The target is a HicB family antitoxin from Flavobacteriales, part of a type II toxin-antitoxin system, and the sequence used may be just one domain of it. The site centers on a loop running into a short strand, with helices and further loops around it. Our binder is a helical miniprotein of 91 residues.

Target sequence: MEFIKGKYRIVTGITTEYKINPQNPKYFAKFVNDNIMTLGHTEDEAIERLKNLYEEYKSKNKLHPILSDQVLNPFVPKEKFEKYFLNGISIDFFELIGEDSCTQIDDEYNIKDLELSTQQIELINTKYNIQVNEEDIIVNIFEQIEKSWA

Starting binder: MDKKIEEKIKALSKNEKAQIAAHNFILRRVIKASKELSKEEYKKFLNDLIKLLKEIGEEEAKGLSKKERRRLEYGVDALVEMAEQRIEFLD

A model of the two together, with the target as the first chain:
């Protein structure tokens, strides 16, 4: 609440770990554009842990090299991508084309956004027995791959 | 420990984009481990990751400028905190 200005704005959400196992802490909290996240079983617990960690870092005279006065980026849905990361399809896909297996995309990314070579497209089409077009949404490609794995 | 994790730890000093990417990569490997491993194997994975972060962080710092060293230290500390918090919630 009191940290809702500029680069110190706090974002919260539901953890991927909770979606795997509800005994895991449900909430995370982080500052915008910061890597440090804290966890909690409630949103307020996660926020309190974050504020305490910030005060600890501040008292130790540590600087946050990635905190900036950036305007918040609009929310982009990632719910479908998260599913395919958890079931391994996105990892298999990105490894095939030589990209980082933990590459992060959102649910609106299409094939054109990846700027793939003809050879990379041919690898995808051959391995998964599909035909991708530049306008195809990548999470929909993952859905097609999932159906072929069933 | 996965060689790709070691490569990402070494990337923590490069620049802000590289640090964000490396942190997110390692976090996703932790989440994957939490899904695939037993509780005891997962706890060992997290402790091994903390050890690796500290070992590689200290070695990489030796050849860095003051600015790069500070960036590396923050990135390592953030990942160690990420792993330690998950250990806390296991028991």
């Amino acid at each position: 609440m009191e940290f809702i200005k500029g680069k110190y704005r706090i974002v919260t959400g539901i953890t991927t770990e909770y979606k795997i196992n509800p005994q895991n802490p449900k909430y995370f909290a982080k500052f915008v554009n910061d890597n440090i996240m804290t966890l909690g079983h409630t949103e307020d617990e996660a926020i309190e842990r974050l504020k305490n960690l910030y005060e600890e870092y501040k008292s130790k005279n540590k600087l946050h090299p990635i905190l900036s006065d950036q305007v918040l980026n609009p929310f982009v849905p990632k719910e479908k991508f998260e599913k395919y990361f958890l079931n391994g399809i996105s990892i298999d896909f990105f490894e095939l084309i030589g990209e980082d297996s933990c590459t992060q995309i959102d649910d609106e990314y299409n094939i054109k956004d990846l700027e793939l070579s003809t050879q990379q497209i041919e690898l995808i089409n051959t391995k998964y027995n599909i035909q991708v077009n530049e306008e195809d949404i990548i999470v929909n490609i993952f859905e097609q791959i999932e159906k072929s794995w069933a | 420990m996965d060689k790709k994790i070691e490569e990402k730890i070494k990337a923590l000093s490069k620049n802000e984009k590289a640090q964000i990417a490396a942190h997110n990569f390692i976090l996703r490997r932790v989440i994957k481990a939490s899904k695939e491993l037993s509780k005891e194997e997962y706890k060992k994975f997290l402790n091994d990751l903390i050890k690796l972060l500290k070992e590689i962080g200290e070695e990489e710092a030796k050849g860095l400028s003051k600015k790069e060293r500070r960036r590396l230290e923050y990135g390592v500390d953030a990942l160690v905190e990420m792993a330690e918090q998950r250990i806390e919630f296991l028991d």

No experiments stand behind what follows: structures and outcomes alike are predictions.

At the start, the binder's helix 4 makes most of the contacts, with Y74 against the target's D34–I36 loop, Q85 on its T38–L39 strand and F89 just beyond. The binder's helix 2 adds H23, I31 and K35. Every replacement is in the binder, and each round builds on the running best.

Round 1. Predicted binding after H23N, R28V and F89R is sharply reduced. The model finds no convincing placement for this variant. F89 had nestled among the target's P25, L39, H41 and R49, and an arginine there would trade a nonpolar ring for a positive charge beside R49. That is a plausible cause, though H23's contact with the target's N35 is disturbed too.

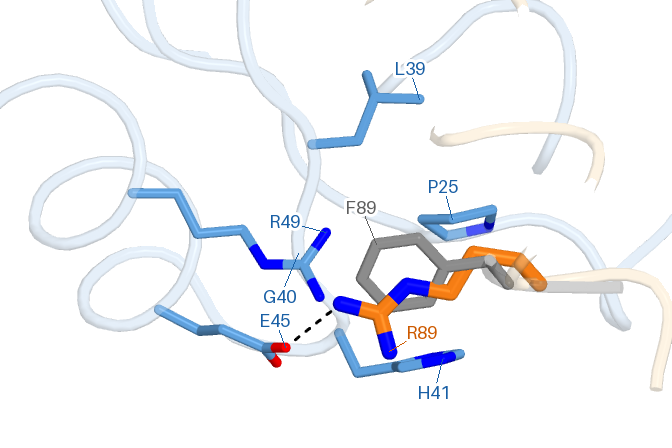
F89R near the target's P25, L39, H41 and R49, with the old side chain gray, the new one orange and target residues blue. In every panel, a dashed line is a polar contact in that particular model; a bond that most other predictions lack is treated as absent in the text.

Round 2. With Q19L, R28N, D77E and F89W, the complex is predicted to weaken. Again the docking is uncertain. Glutamate keeps D77's charge but could overreach its salt bridge to the target's K62, and tryptophan may be too bulky for F89's niche.

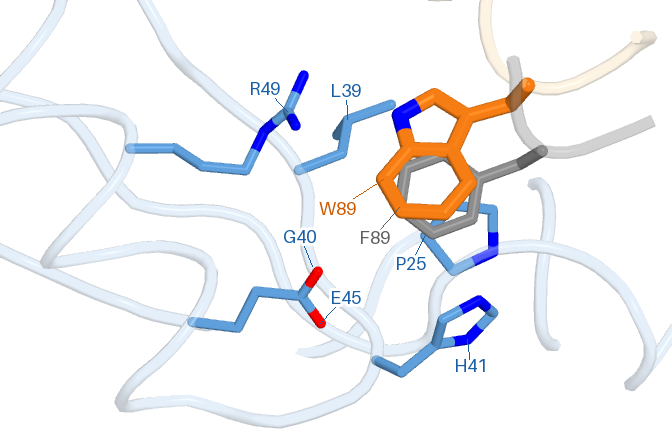
F89W beside the target's P25, L39, H41 and R49.

Round 3. If the binder carries K4V, K8A and I20V, it is expected to bind less strongly. No reliable pose emerges, and the contacts don't say why. The two lysines sit in helix 1 with no lasting hold on the target, and the binder's I20 only grazes the target's N35.

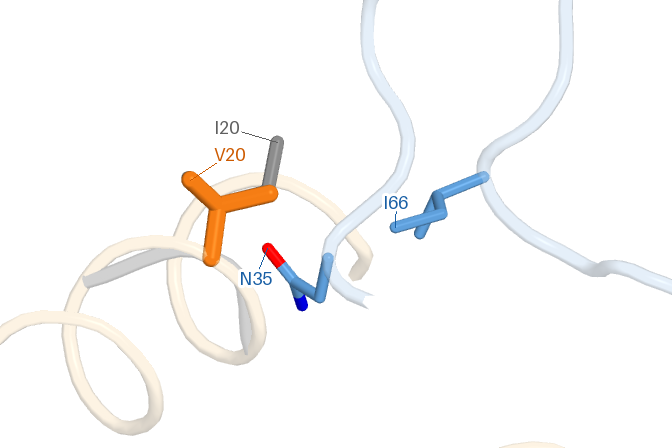
I20V laid onto the earlier design's pose, near the target's N35 and I66.

Round 4. For the A78V, R86Y and F89I variant, we'd expect binding to be much weaker than the running best's. It has no well-defined pose. Tyrosine cannot reproduce R86's salt bridge to the target's E17, isoleucine lacks F89's flat face, and valine may crowd the target's I36, where A78 rested.

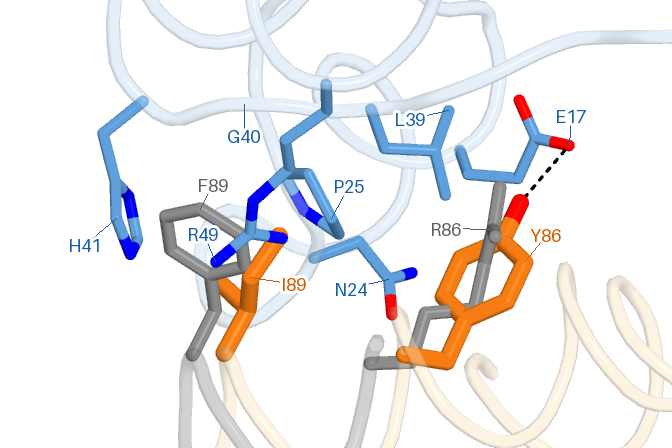
F89I and R86Y with the target's E17, P25, L39, H41 and R49.

Round 5. With F25W, R29I and F89W, predicted engagement with the target fades. The model cannot settle on a binding mode. Of these three binder positions only 89 had regular contact with the target, so suspicion falls on the larger ring there, although indirect effects remain possible.

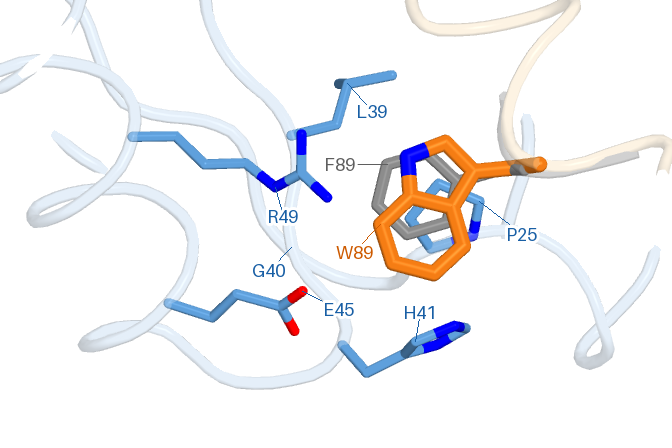
F89W laid onto the earlier design's pose, among the target's P25, L39, H41 and R49.

Round 6. If I20L, K67E and D91E are tested together, predicted binding comes out about level with the running best. The binder's L20 rests on the target's N73, where isoleucine had brushed N35. Positions 67 and 91 stay clear of the target, so little changes and the starting design stays.

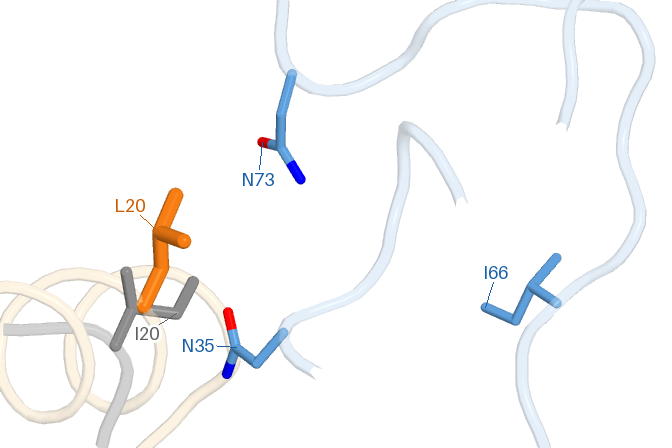
I20L near the target's N35, I66 and N73.

Round 7. Predicted binding after N24P, F25W, D77E and F89L is greatly reduced. There is no dependable pose to inspect. Proline lacks the backbone NH needed to continue helix 2 and may kink it, while the partners of the target's K62 and L39 are altered as well.

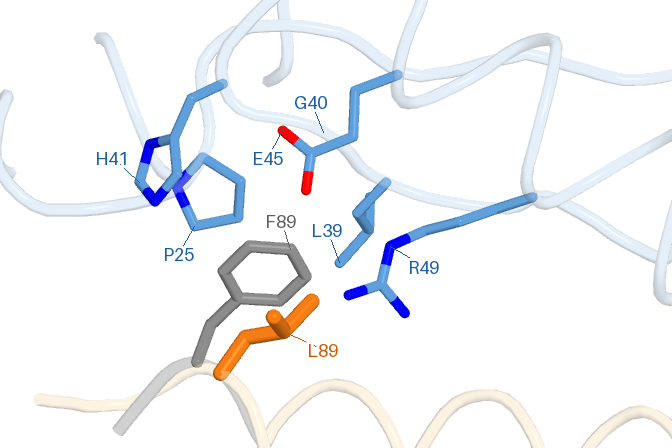
F89L laid onto the earlier design's pose, facing the target's P25, L39, H41 and R49.

Round 8. With F25P, R28T, Q85L and F89I, the modelled complex weakens severely. The binder's placement is again unresolved. Q85 had hydrogen-bonded to the backbone of the target's M37 and L39, which a leucine side chain cannot do. Another helical proline and the loss of F89's ring could each add to the damage.

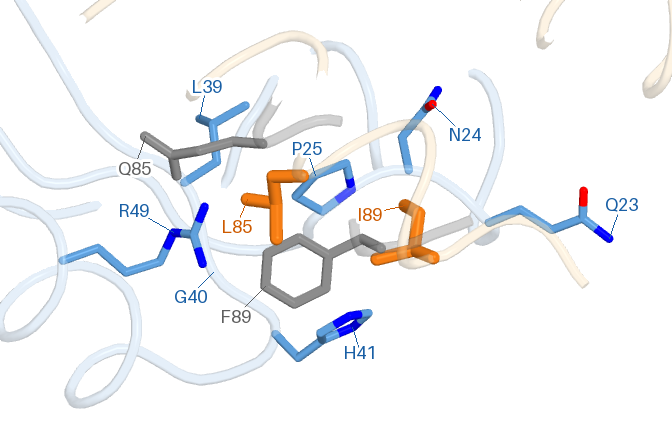
F89I and Q85L with the target's P25, L39, G40, H41 and R49.

Round 9. If the binder is given E16P, Y74F and E81R, it is predicted to bind less strongly. The pose shifts. Without its hydroxyl, the ring at 74 loses the hydrogen bond to the target's D34 and lies against N35 and P65. The binder's R81 pairs with the target's E56 and hydrogen-bonds to Y57, but comes close to the like charge of K60. The binder's D77 also gives up its salt bridge to the target's K62. These losses seem to outweigh the gains.

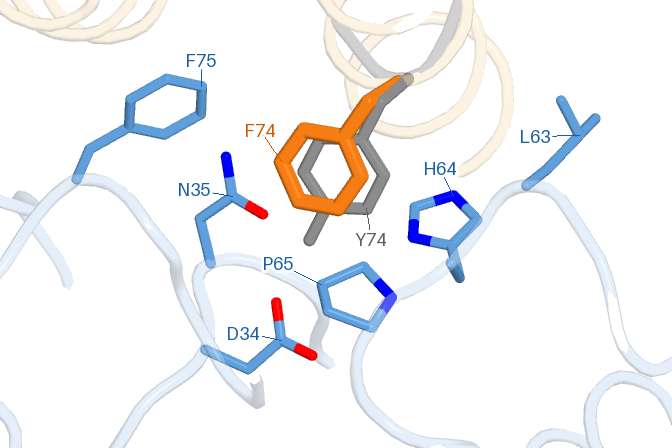
Y74F near the target's D34, N35, H64 and P65, with the old binder laid onto the new pose.

Round 10. For the Q19R, F25W, R28H and S34T variant, we'd expect binding on par with the running best's. The binder's H28 settles against the target's T103 and Y109, but R19, W25 and T34 only skim the surface. That apparently adds too little, and we keep the starting design.

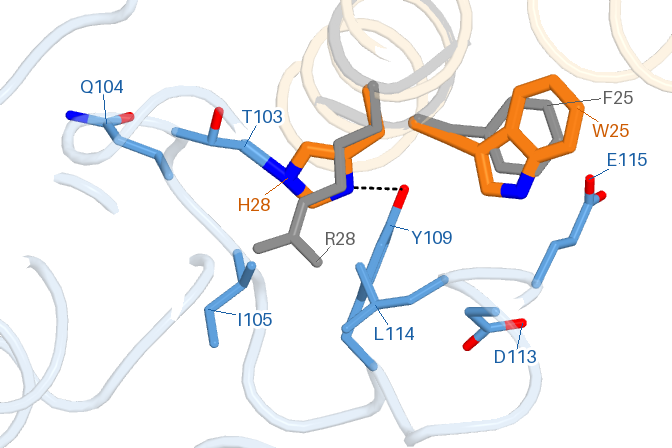
R28H and F25W near the target's T103, Y109, D113 and E115, with the old binder laid onto the new pose.

Round 11. With E16K, E81A and E88F, predicted engagement intensifies greatly. The binder's E16 had no regular partner. Lysine reaches the target's P74, F75 and D106 and hydrogen-bonds to the P74 backbone. The pose shifts, bringing the binder's I20 onto the target's D106 and Y109, and its N24 into a hydrogen bond with Y109.

On the binder's helix 4, A81 keeps only a light touch on the target's L53, F88 packs against the target's R49 in place of a salt bridge, and Q85 loses its bond to the target's M37. My reading is that a positive charge lets helix 2 settle against an acidic surface, though no replacement is tested alone. All three are carried forward.

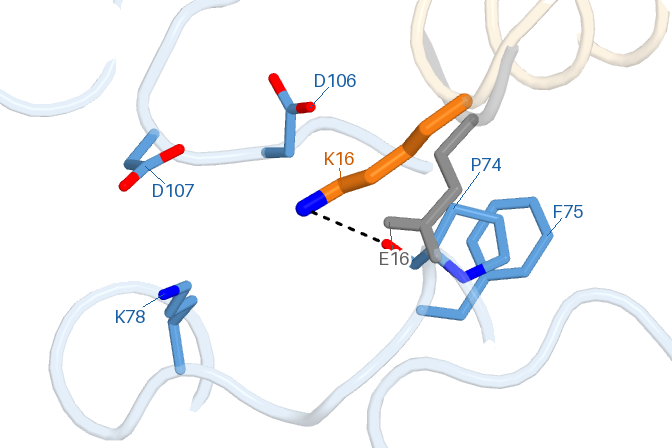
E16K near the target's P74, F75 and D106, with the old binder laid onto the new pose.

Round 12. If H23Y, L49I, A83V and D91E are tested, predicted binding comes out ahead of the running best. Histidine simply lay against the target's N35. The longer tyrosine keeps that contact, hydrogen-bonds to the N35 backbone and reaches Q104. The binder's N24, L27 and R28 also gain contacts with the target's Q104, C102 and L114 backbone, respectively, while A78 leaves the target's I36. Tyrosine is the likeliest contributor, since the other three replacements sit away from the interface, but all four join the running best.

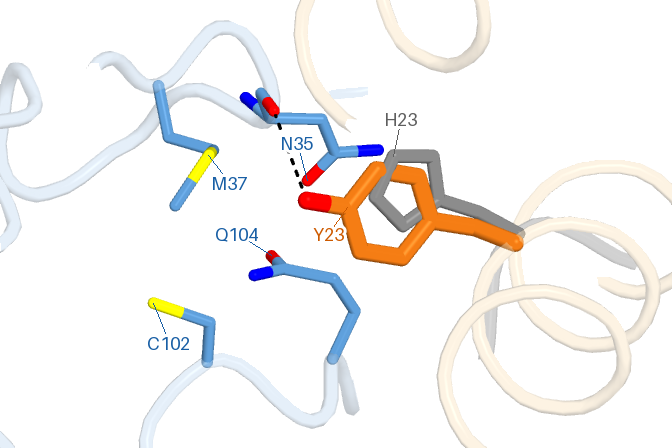
H23Y among the target's N35, M37, C102 and Q104.

Round 13. Predicted binding after K16E, R28N, I31L and F88H is heavily reduced. In the running best, K16 forms a salt bridge with the target's D106, and R28 forms one with E99 while bonding to the L114 backbone. Glutamate and asparagine lose all of this. The binder's L31 keeps isoleucine's partners and H88 adds a hydrogen bond to the target's R49, so the lost positive charges look like the main cost.

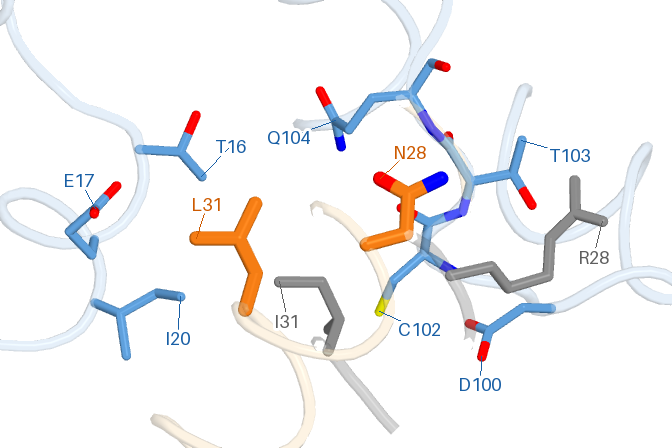
I31L and R28N near the target's T16, E17, D100 and T103.

Round 14. With I31M, Y74V, D77N and R86K, the complex is predicted to weaken drastically. No trustworthy pose remains. Y74 had hydrogen-bonded to the target's D34 and N35 while packing on I36, H64, P65 and F75, far more than valine could cover. Asparagine also removes the charge that D77 offered the target's K62.

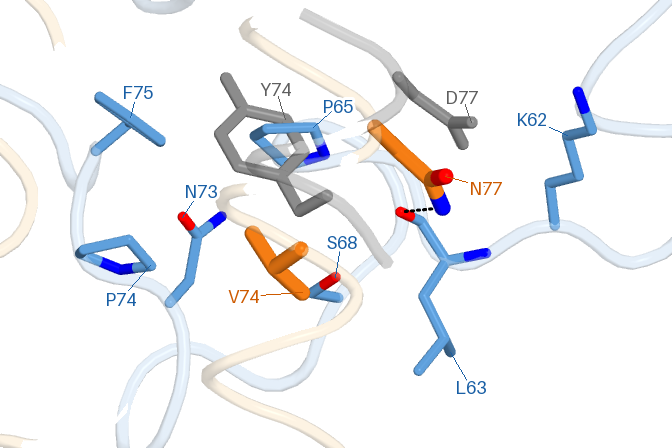
Y74V and D77N near the target's K62, L63, P65 and F75.

Round 15. If the binder takes K17Y, Y23S, I31R and M82N, it is expected to bind far less strongly. Tyrosine at 17 gives up a salt bridge with the target's D113. Serine at 23 still hydrogen-bonds to the target's N35 but falls short of Q104. The binder's R31 stays on the target's T16 and E17, and N82 gains a bond to the M37 backbone. The pose shifts, however, and the binder's I20 leaves the target's D106 and Y109, suggesting that helix 2 has slipped from its seat.

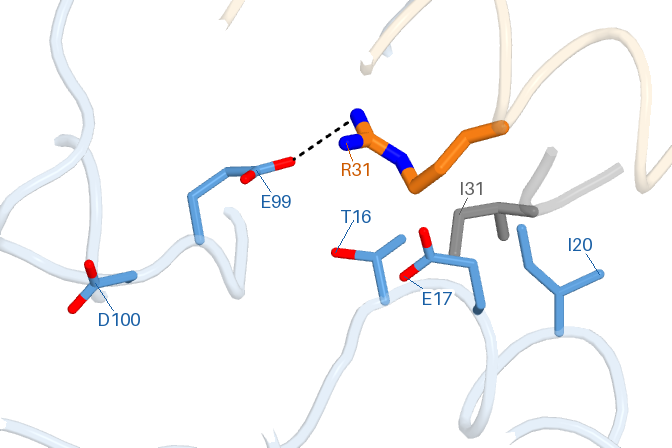
I31R near the target's T16, E17 and I20.

Round 16. For the K16E, K17L and I20L variant, we'd expect binding weaker than the running best's. The salt bridges to the target's D106 and D113 both vanish. The binder's I20 had covered the target's Q104, I105, D106 and Y109, whereas leucine just grazes N35, and the binder's Y23, N24 and L27 lose contacts too. I20L was tolerated in round 6, so either the lysines matter most or the shape at 20 matters once it is tightly packed.

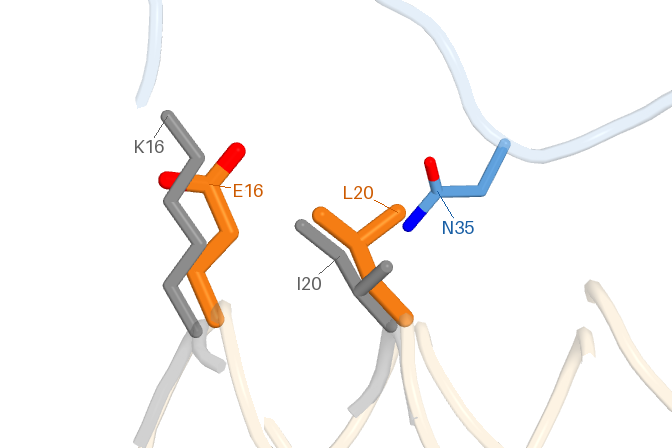
I20L and K16E with the target's N35, the old binder laid onto the new pose.

The overall best is the round 12 design, carrying E16K, H23Y, L49I, E81A, A83V, E88F and D91E. Its interface is modelled with confidence, and its predicted binding is far stronger than the starting design's.

Final binder: MDKKIEEKIKALSKNKKAQIAAYNFILRRVIKASKELSKEEYKKFLNDIIKLLKEIGEEEAKGLSKKERRRLEYGVDALVAMVEQRIFFLE

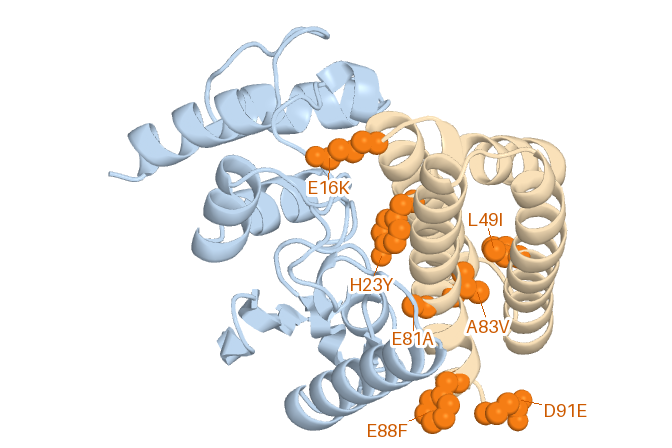
The whole final complex, with the target pale blue, the binder pale orange and the side chains that differ from the start as orange spheres.

The predictions favor a binder that grips this target with two helices. On helix 2, they favor positive side chains at 16, 17 and 28, facing the target's D106, D113 and E99. They also favor isoleucine at 20 against the target's Y109, and tyrosine at 23 spanning its N35 and Q104.

On helix 4, the favored set is tyrosine at 74 for the target's D34 loop, aspartate at 77 for its K62, glutamine at 85 for its strand backbone and arginine at 86 for its E17. Phenylalanine is favored at 89, between the target's P25, L39 and H41. Alanine at 81 and phenylalanine at 88 fit this arrangement, though their own contributions are unknown.

The changes to avoid appear to be removing helix 2's positive charges, shrinking either tyrosine, putting proline into helix 2 and replacing F89. Each came with other replacements, so these are patterns across the predictions rather than isolated effects.